A nanobody against a DUF2442 domain, mutation by mutation

The surface this nanobody covered was made mostly of strands, with exposed backbone, hydrophobic side chains and an arginine, and the edge of a helix alongside. It belonged to a DUF2442 domain-containing protein from Haliscomenobacter sp. Every complex I describe was a model, and every binding outcome a prediction drawn from it.

The target sequence: MIHLIKSILHVEPYTITVRYNTGEILAIPFKERLQTWATSPDSPFSQLLQEDYFTQVQLDPEAETLVWPNGLDFCPDTLHDWALEAATPVSATPH

The starting nanobody: EVQLVESGGGVVQPGGSLRLSCVASRIISSLESMAWYRQTPGNQRDWLATIDIDGTTLYADSVKGRFTVSRDNAKNTVYLQMNSLRPEDTALYYCRDNNSNYWGQGTLVTVSS

Predicted structure:
């Protein structure tokens, strides 16, 4: 199934609430992933860890995903997975 | 480009009501997702409420039950009805076009006796 972001509803550092083409309203967490990927001060992911920069996110109406002024974007299906993962309570998972 | 203009701010006593308006002064495309924020000196802008094109609304817990966001698409206007106002609601109130990250200039609300 293809998930596409239709609107941004709420932006806060470092969570973005969006509406998907499915009608779902989901909160997408960014902080831990950005911290993992911001391996140097020059990394474009390090820019997104600046709160004033993070909140400059826009919806790309053609790609139907989130984009920042430095050109960083993310696959909307991947963002959907992050949102669903975060909605699962943190508990011991049997393996 | 969309230009957003807030109005309706003013001075009101505790327990009072105000209705804020946000008018798009130039329309290139329809406004889809609109939000209200507020800011006090020395703090970040706090999200209050969002209204999407289909009328879906979201509220911050701090204002749920007291504030109501609405829209009139024929007038390209979004409203914030604020009831049961408290001194801590004193702030500069902004509207935002969420998808394009455009902000208005703000309208001041002061709640004091």

Numbering ran sequentially along each chain, with no antibody scheme. At the start, the nanobody's Ser33 in CDR1 hydrogen-bonded to the backbone of target Ile8, and framework residues Tyr37 and Trp47 met target Val11 and His10. CDR2 covered target Leu9 and Arg19, while CDR3 reached from Ile8 across to Thr55, Gln56 and Leu59. Each step mutated the baseline, meaning the best nanobody so far.

We begin with T50V in CDR2, whose predicted binding paralleled the baseline. Threonine had both leaned on target Leu9 and hydrogen-bonded to its backbone. Valine, similar in shape but without a hydroxyl, kept only the packing, and the binder's Arg96 lost touch with target Val11. The hydrogen bond seemed dispensable, but the baseline stayed.

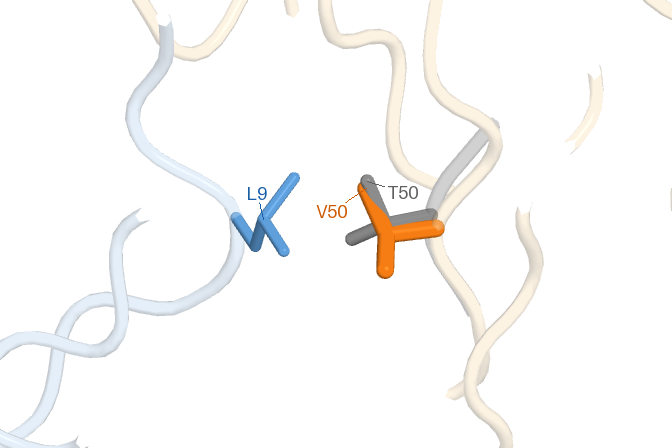
T50V beside target Leu9, with the old side chain gray, the new one orange and target residues blue. Only one of the repeated predictions is pictured each time, with dashes for its possible hydrogen bonds; the discussion ignores those that don't recur across predictions.

Once N99F was made in CDR3, the predicted interaction was severely undermined. Asparagine had hydrogen-bonded to the backbone of target Ile8, while resting against target Leu59 and pairing with it backbone to backbone. With phenylalanine, no reliable complex emerged. A bulky ring unable to make that side-chain bond probably fitted poorly here.

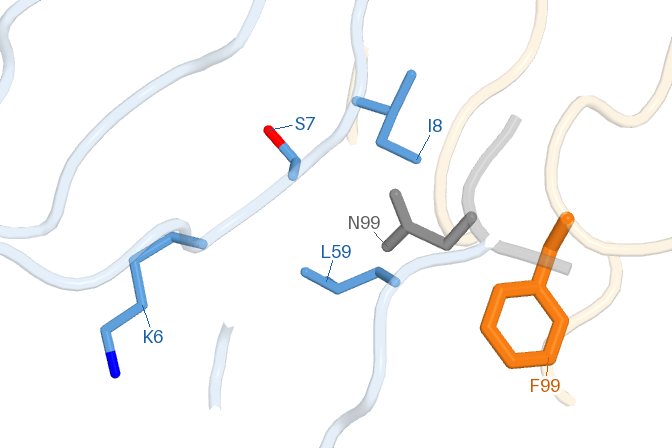
N99F with target Lys6, Ser7, Ile8 and Leu59.

With N101T, also in CDR3, the nanobody likely ranked below the baseline as a binder. Asparagine had lain against target Gln56, and threonine touched both Gln56 and Gln58. The extra contact brought no benefit, and the contacts left the decline unexplained.

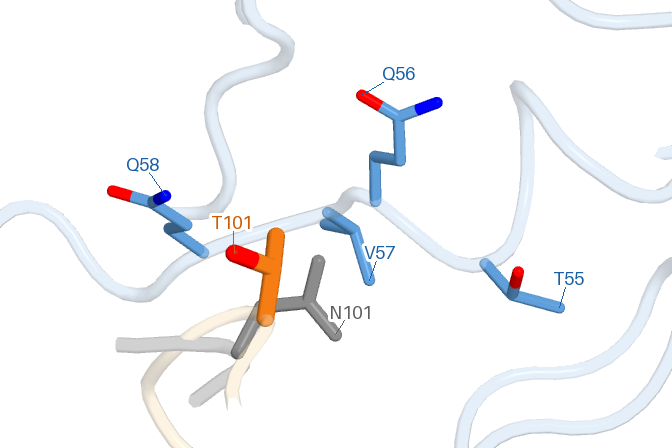
N101T with target Thr55, Gln56, Val57 and Gln58.

The next step examined S33D/D54V/T56I, and predicted binding was greatly diminished. The binder's Ser33 had bonded to the backbone of target Ile8, while Asp54 and Thr56 in CDR2 had held target Arg19 by a salt bridge and a hydrogen bond. The variant had no dependable pose. Either burying a charge near backbone or removing two polar partners of arginine could have been responsible.

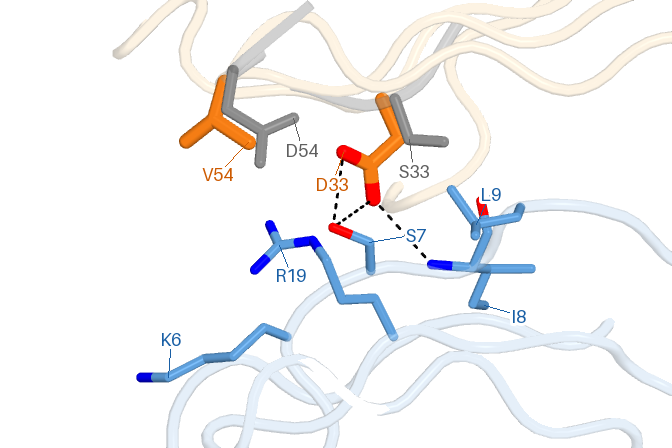
S33D and D54V with target Lys6, Ser7, Ile8, Leu9 and Arg19.

The D52Y/L58D/N101Q variant was predicted to underperform the baseline by a wide margin. In CDR2, Asp52 had engaged target Ser7, Leu9 and, through a salt bridge, Arg19, while Leu58 had also covered Leu9. No credible arrangement remained. Losing the salt bridge and placing a charge beside a leucine were both plausible costs, inseparable from the change facing target Gln56.

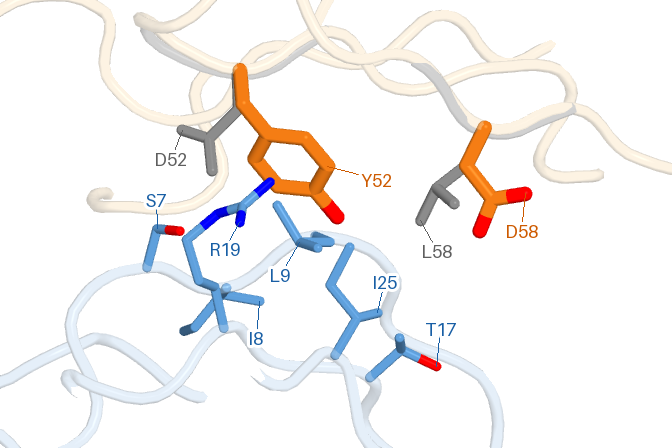
D52Y and L58D, overlaid on the earlier design's pose, with target Ser7, Ile8, Leu9, Thr17, Arg19 and Ile25.

After S33N/N98H/S100D, the modelled interaction was much weaker. The binder's Ser33 had bonded to the backbone of target Ile8, and Asn98 in CDR3 to that of both Ile8 and Leu9, whereas Ser100 had only grazed target Gln58. The complex could no longer be placed with confidence. Larger side chains may have crowded the strand, though no single mutation could be blamed.

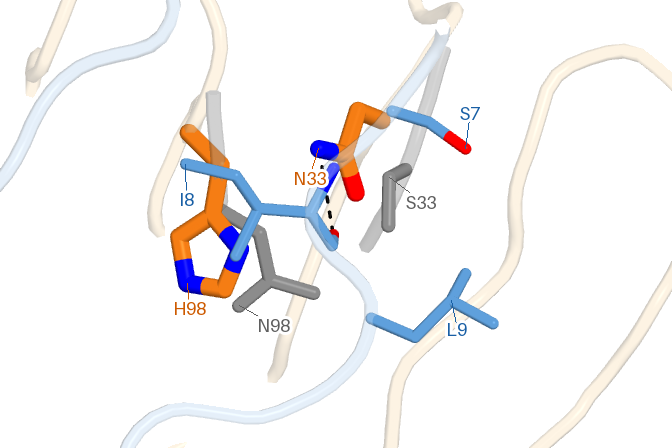
N98H and S33N with target Ser7, Ile8 and Leu9.

With L58V/R96K/N98Y, the nanobody likely ranked alongside the baseline. Valine kept the contact with target Leu9. Lysine merely brushed target Thr55, where arginine had bonded to the backbone and also touched Val11. Tyrosine gave up asparagine's hydrogen bonds and lay against target Ile8 and His10.

The pose shifted, too. The binder's Asn99 left target Ile8 and Leu59 for a backbone bond to Gln58, and CDR2 gained packing against target Ser7 and Arg19. Gains and losses apparently balanced, and the baseline stayed.

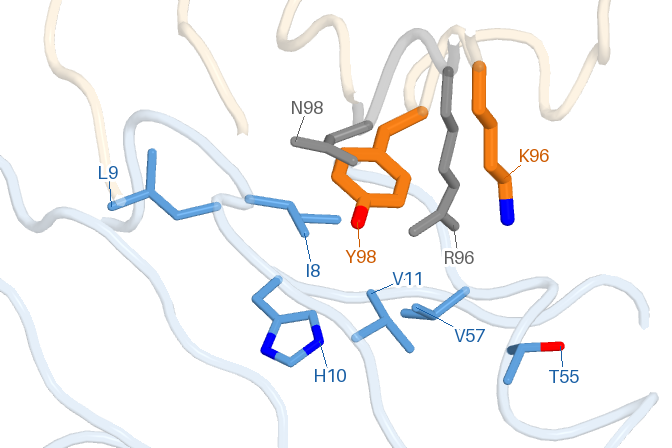
N98Y and R96K with target Ile8, Leu9, His10, Val11, Thr55 and Val57.

Then came L58T, which sharply diminished predicted binding. Leucine had covered target Leu9, but threonine lost that contact and only skimmed target Ile25. Since the similarly sized valine had kept it, albeit among other mutations, this position probably needed a nonpolar side chain.

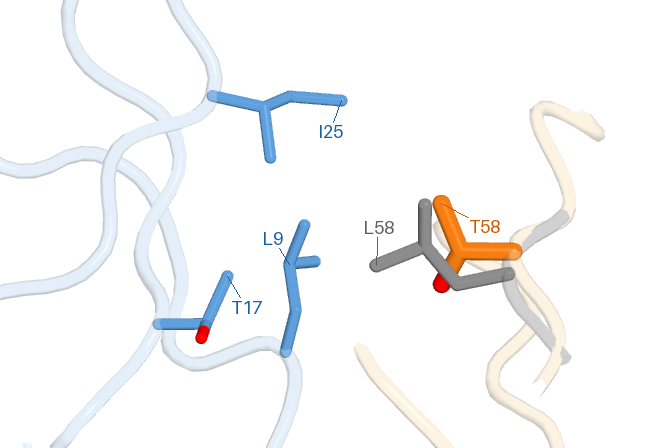
L58T with target Leu9, Thr17 and Ile25.

The N99E variant's predicted binding fell far short of the baseline. Asparagine's links to target Ile8 and Leu59 gave way to an uncertain pose. Glutamate was longer, negatively charged and unable to donate a side-chain hydrogen bond, any of which might have troubled a site so close to backbone.

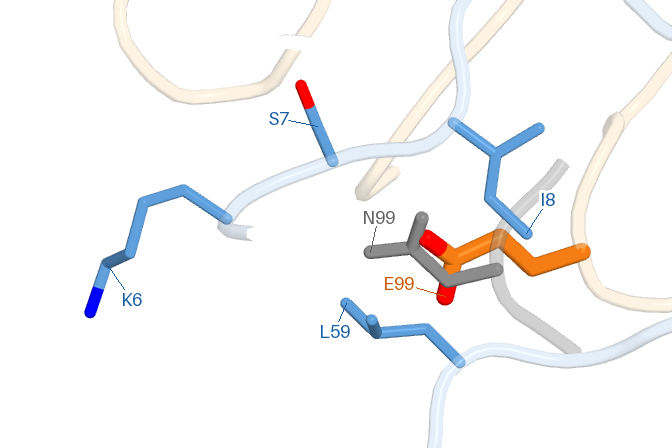
N99E with target Lys6, Ser7, Ile8 and Leu59.

Once N99D was made, the predicted interaction was undermined, though less severely. Aspartate retained the bonds to target Ile8 and Leu59 and added contact with Ser7. Elsewhere, the binder's Asp52 lost its hold on target Ser7 and Leu9, and Arg96 left Val11. Taken with phenylalanine and glutamate, this suggested that asparagine's size preserved the pose and that its neutral amide suited the site better than a charge.

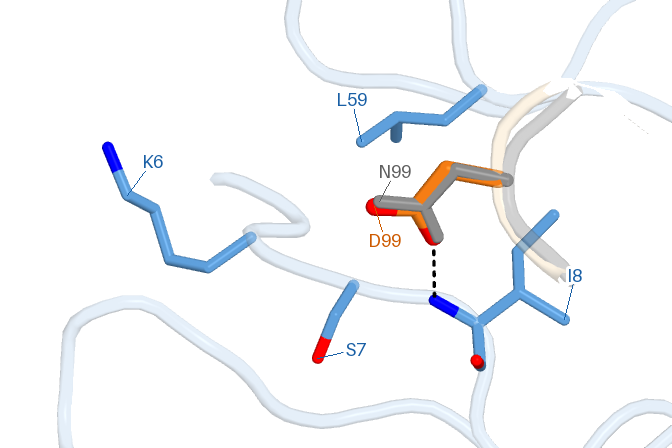
N99D with target Lys6, Ser7, Ile8 and Leu59.

With S33L, the nanobody likely ranked far below the baseline. Serine's hydrogen bond to the backbone of target Ile8 was unavailable to leucine, and no trustworthy complex formed. This isolated mutation suggested little room in CDR1, consistent with the earlier variants carrying aspartate or asparagine there.

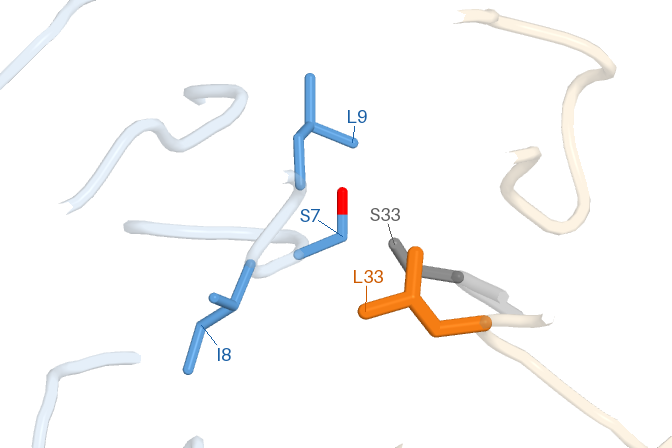
S33L with target Ser7, Ile8 and Leu9.

The following step tested S33G/D54T/S100W, and predicted binding was diminished. Glycine lost serine's bond and made only faint contact with target Ser7 and Ile8. Threonine replaced the salt bridge to target Arg19 with packing, while tryptophan reached target Pro61 and bonded through its backbone to Gln58. The binder's Asp52 also lost its bond to target Ser7, and Arg96 its contact with Val11. The new contacts seemingly did not repay the losses.

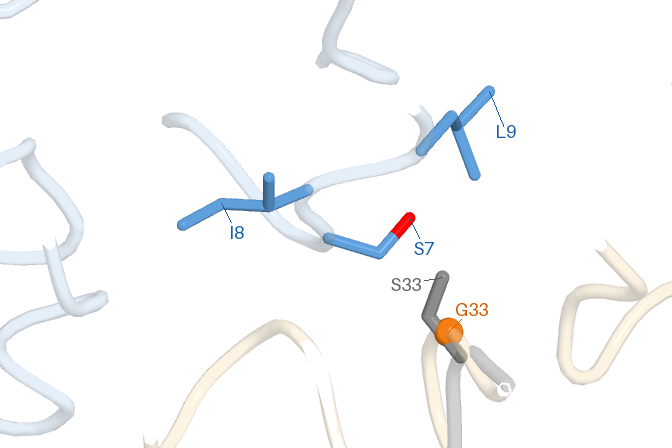
S33G with target Ser7, Ile8 and Leu9.

The D54E variant was predicted to outperform the baseline by a wide margin. Aspartate had formed a salt bridge with target Arg19, whereas glutamate lay against that residue, and the binder's Thr56 gained contact with target Ile25. Meanwhile, Asp52 lost its bond to target Ser7, Asn98 its bond to Ile8, and Arg96 its contact with Val11.

The longer side chain may have let CDR2 settle better while keeping a negative charge near the arginine, but the contacts alone did not explain so large a gain. D54E became the baseline.

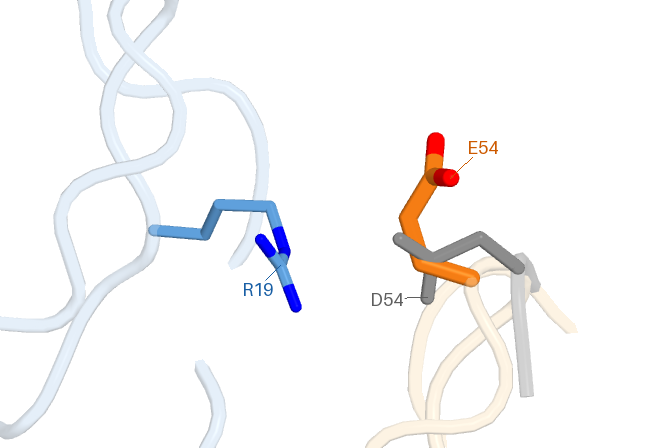
D54E beside target Arg19.

When S33H/D52N/N101Y was added, the modelled interaction was badly undermined. The replaced residues had met the target at Ile8, at Leu9 and Arg19, and at Gln56, respectively, and the variant found no convincing pose. Histidine may have crowded the strand, and asparagine could not keep the salt bridge to Arg19, but the effects were entangled.

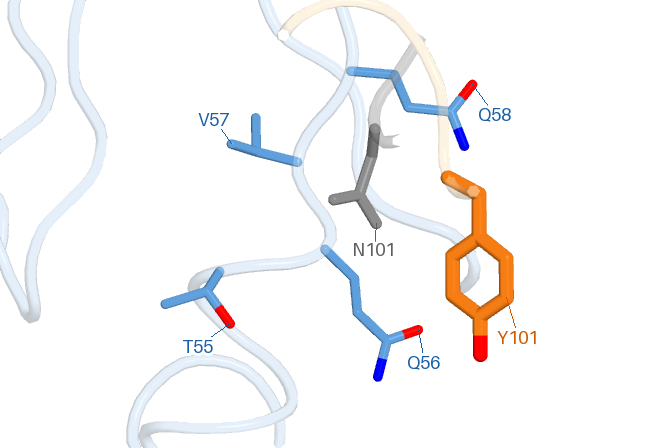
N101Y, overlaid on the earlier design's pose, with target Thr55, Gln56, Val57 and Gln58.

With T56V/N98L/S100R, the nanobody likely ranked above the baseline as a binder. Valine surrendered threonine's hydrogen bond to target Arg19 and only lightly touched Leu9, Arg19 and Ile25. Leucine traded asparagine's remaining backbone bond for packing against both target Ile8 and Leu9. Arginine, like serine before it, just grazed target Gln58. The binder's Asp52 regained its bond to target Ser7 and nestled against it, while Asn99 lost contact there.

Better hydrophobic coverage of the strand was a plausible reason, although no mutation was tested alone. All three joined D54E in the baseline.

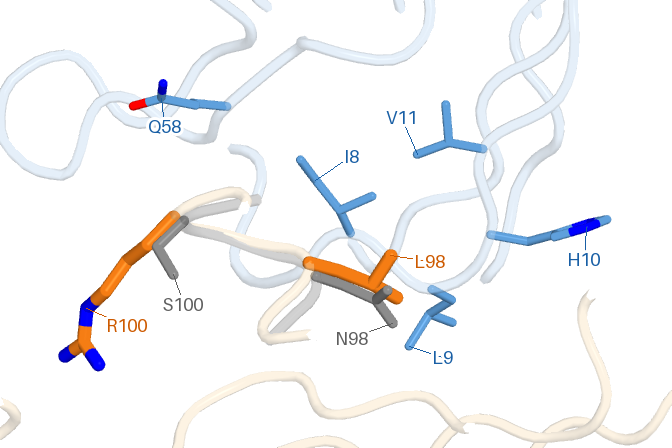
N98L and S100R with target Ile8, Leu9, His10, Val11 and Gln58.

Next was G55R in CDR2, and predicted binding was essentially unaffected. Neither glycine nor arginine made a lasting contact with the target, which probably explained why so large a change mattered so little. It was not carried forward.

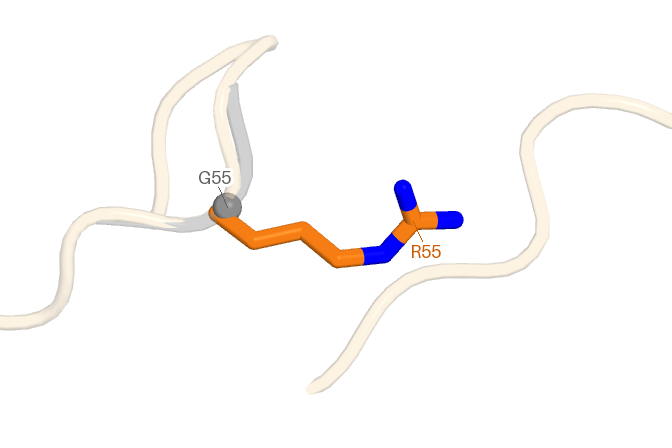
G55R, with no target residue near enough to be drawn.

The best design overall was therefore D54E/T56V/N98L/S100R, with a confidently modelled interface and predicted binding far better than at the start.

Its sequence: EVQLVESGGGVVQPGGSLRLSCVASRIISSLESMAWYRQTPGNQRDWLATIDIEGVTLYADSVKGRFTVSRDNAKNTVYLQMNSLRPEDTALYYCRDLNRNYWGQGTLVTVSS

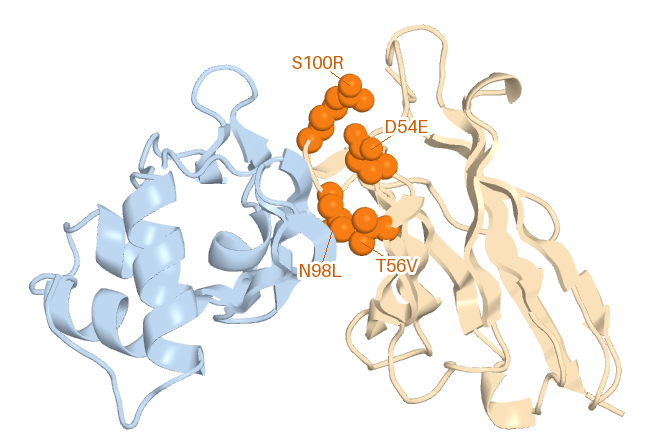
The whole final complex, with the target pale blue, the binder pale orange and side chains that differ from the start as orange spheres.

So what did this target want? Along its strand at Ile8 and Leu9, the predictions favored small polar side chains against the backbone and nonpolar ones over the side chains. That meant serine at binder position 33, asparagine at 99, which also held target Leu59, and a hydrophobic residue at 58. Leucine at 98 belonged to a favorable combination, and either threonine or valine served at 50.

Around target Arg19, the predictions favored acidic partners, with glutamate at binder position 54 the clearest single gain and Asp52 keeping the salt bridge, though it was never mutated alone. At the margins, the binder's Trp47, Arg96 and Asn101 met target His10, Thr55 and Gln56. The changes to avoid were anything larger than serine at 33, bulk or negative charge at 99, a polar residue at 58 and threonine at 101.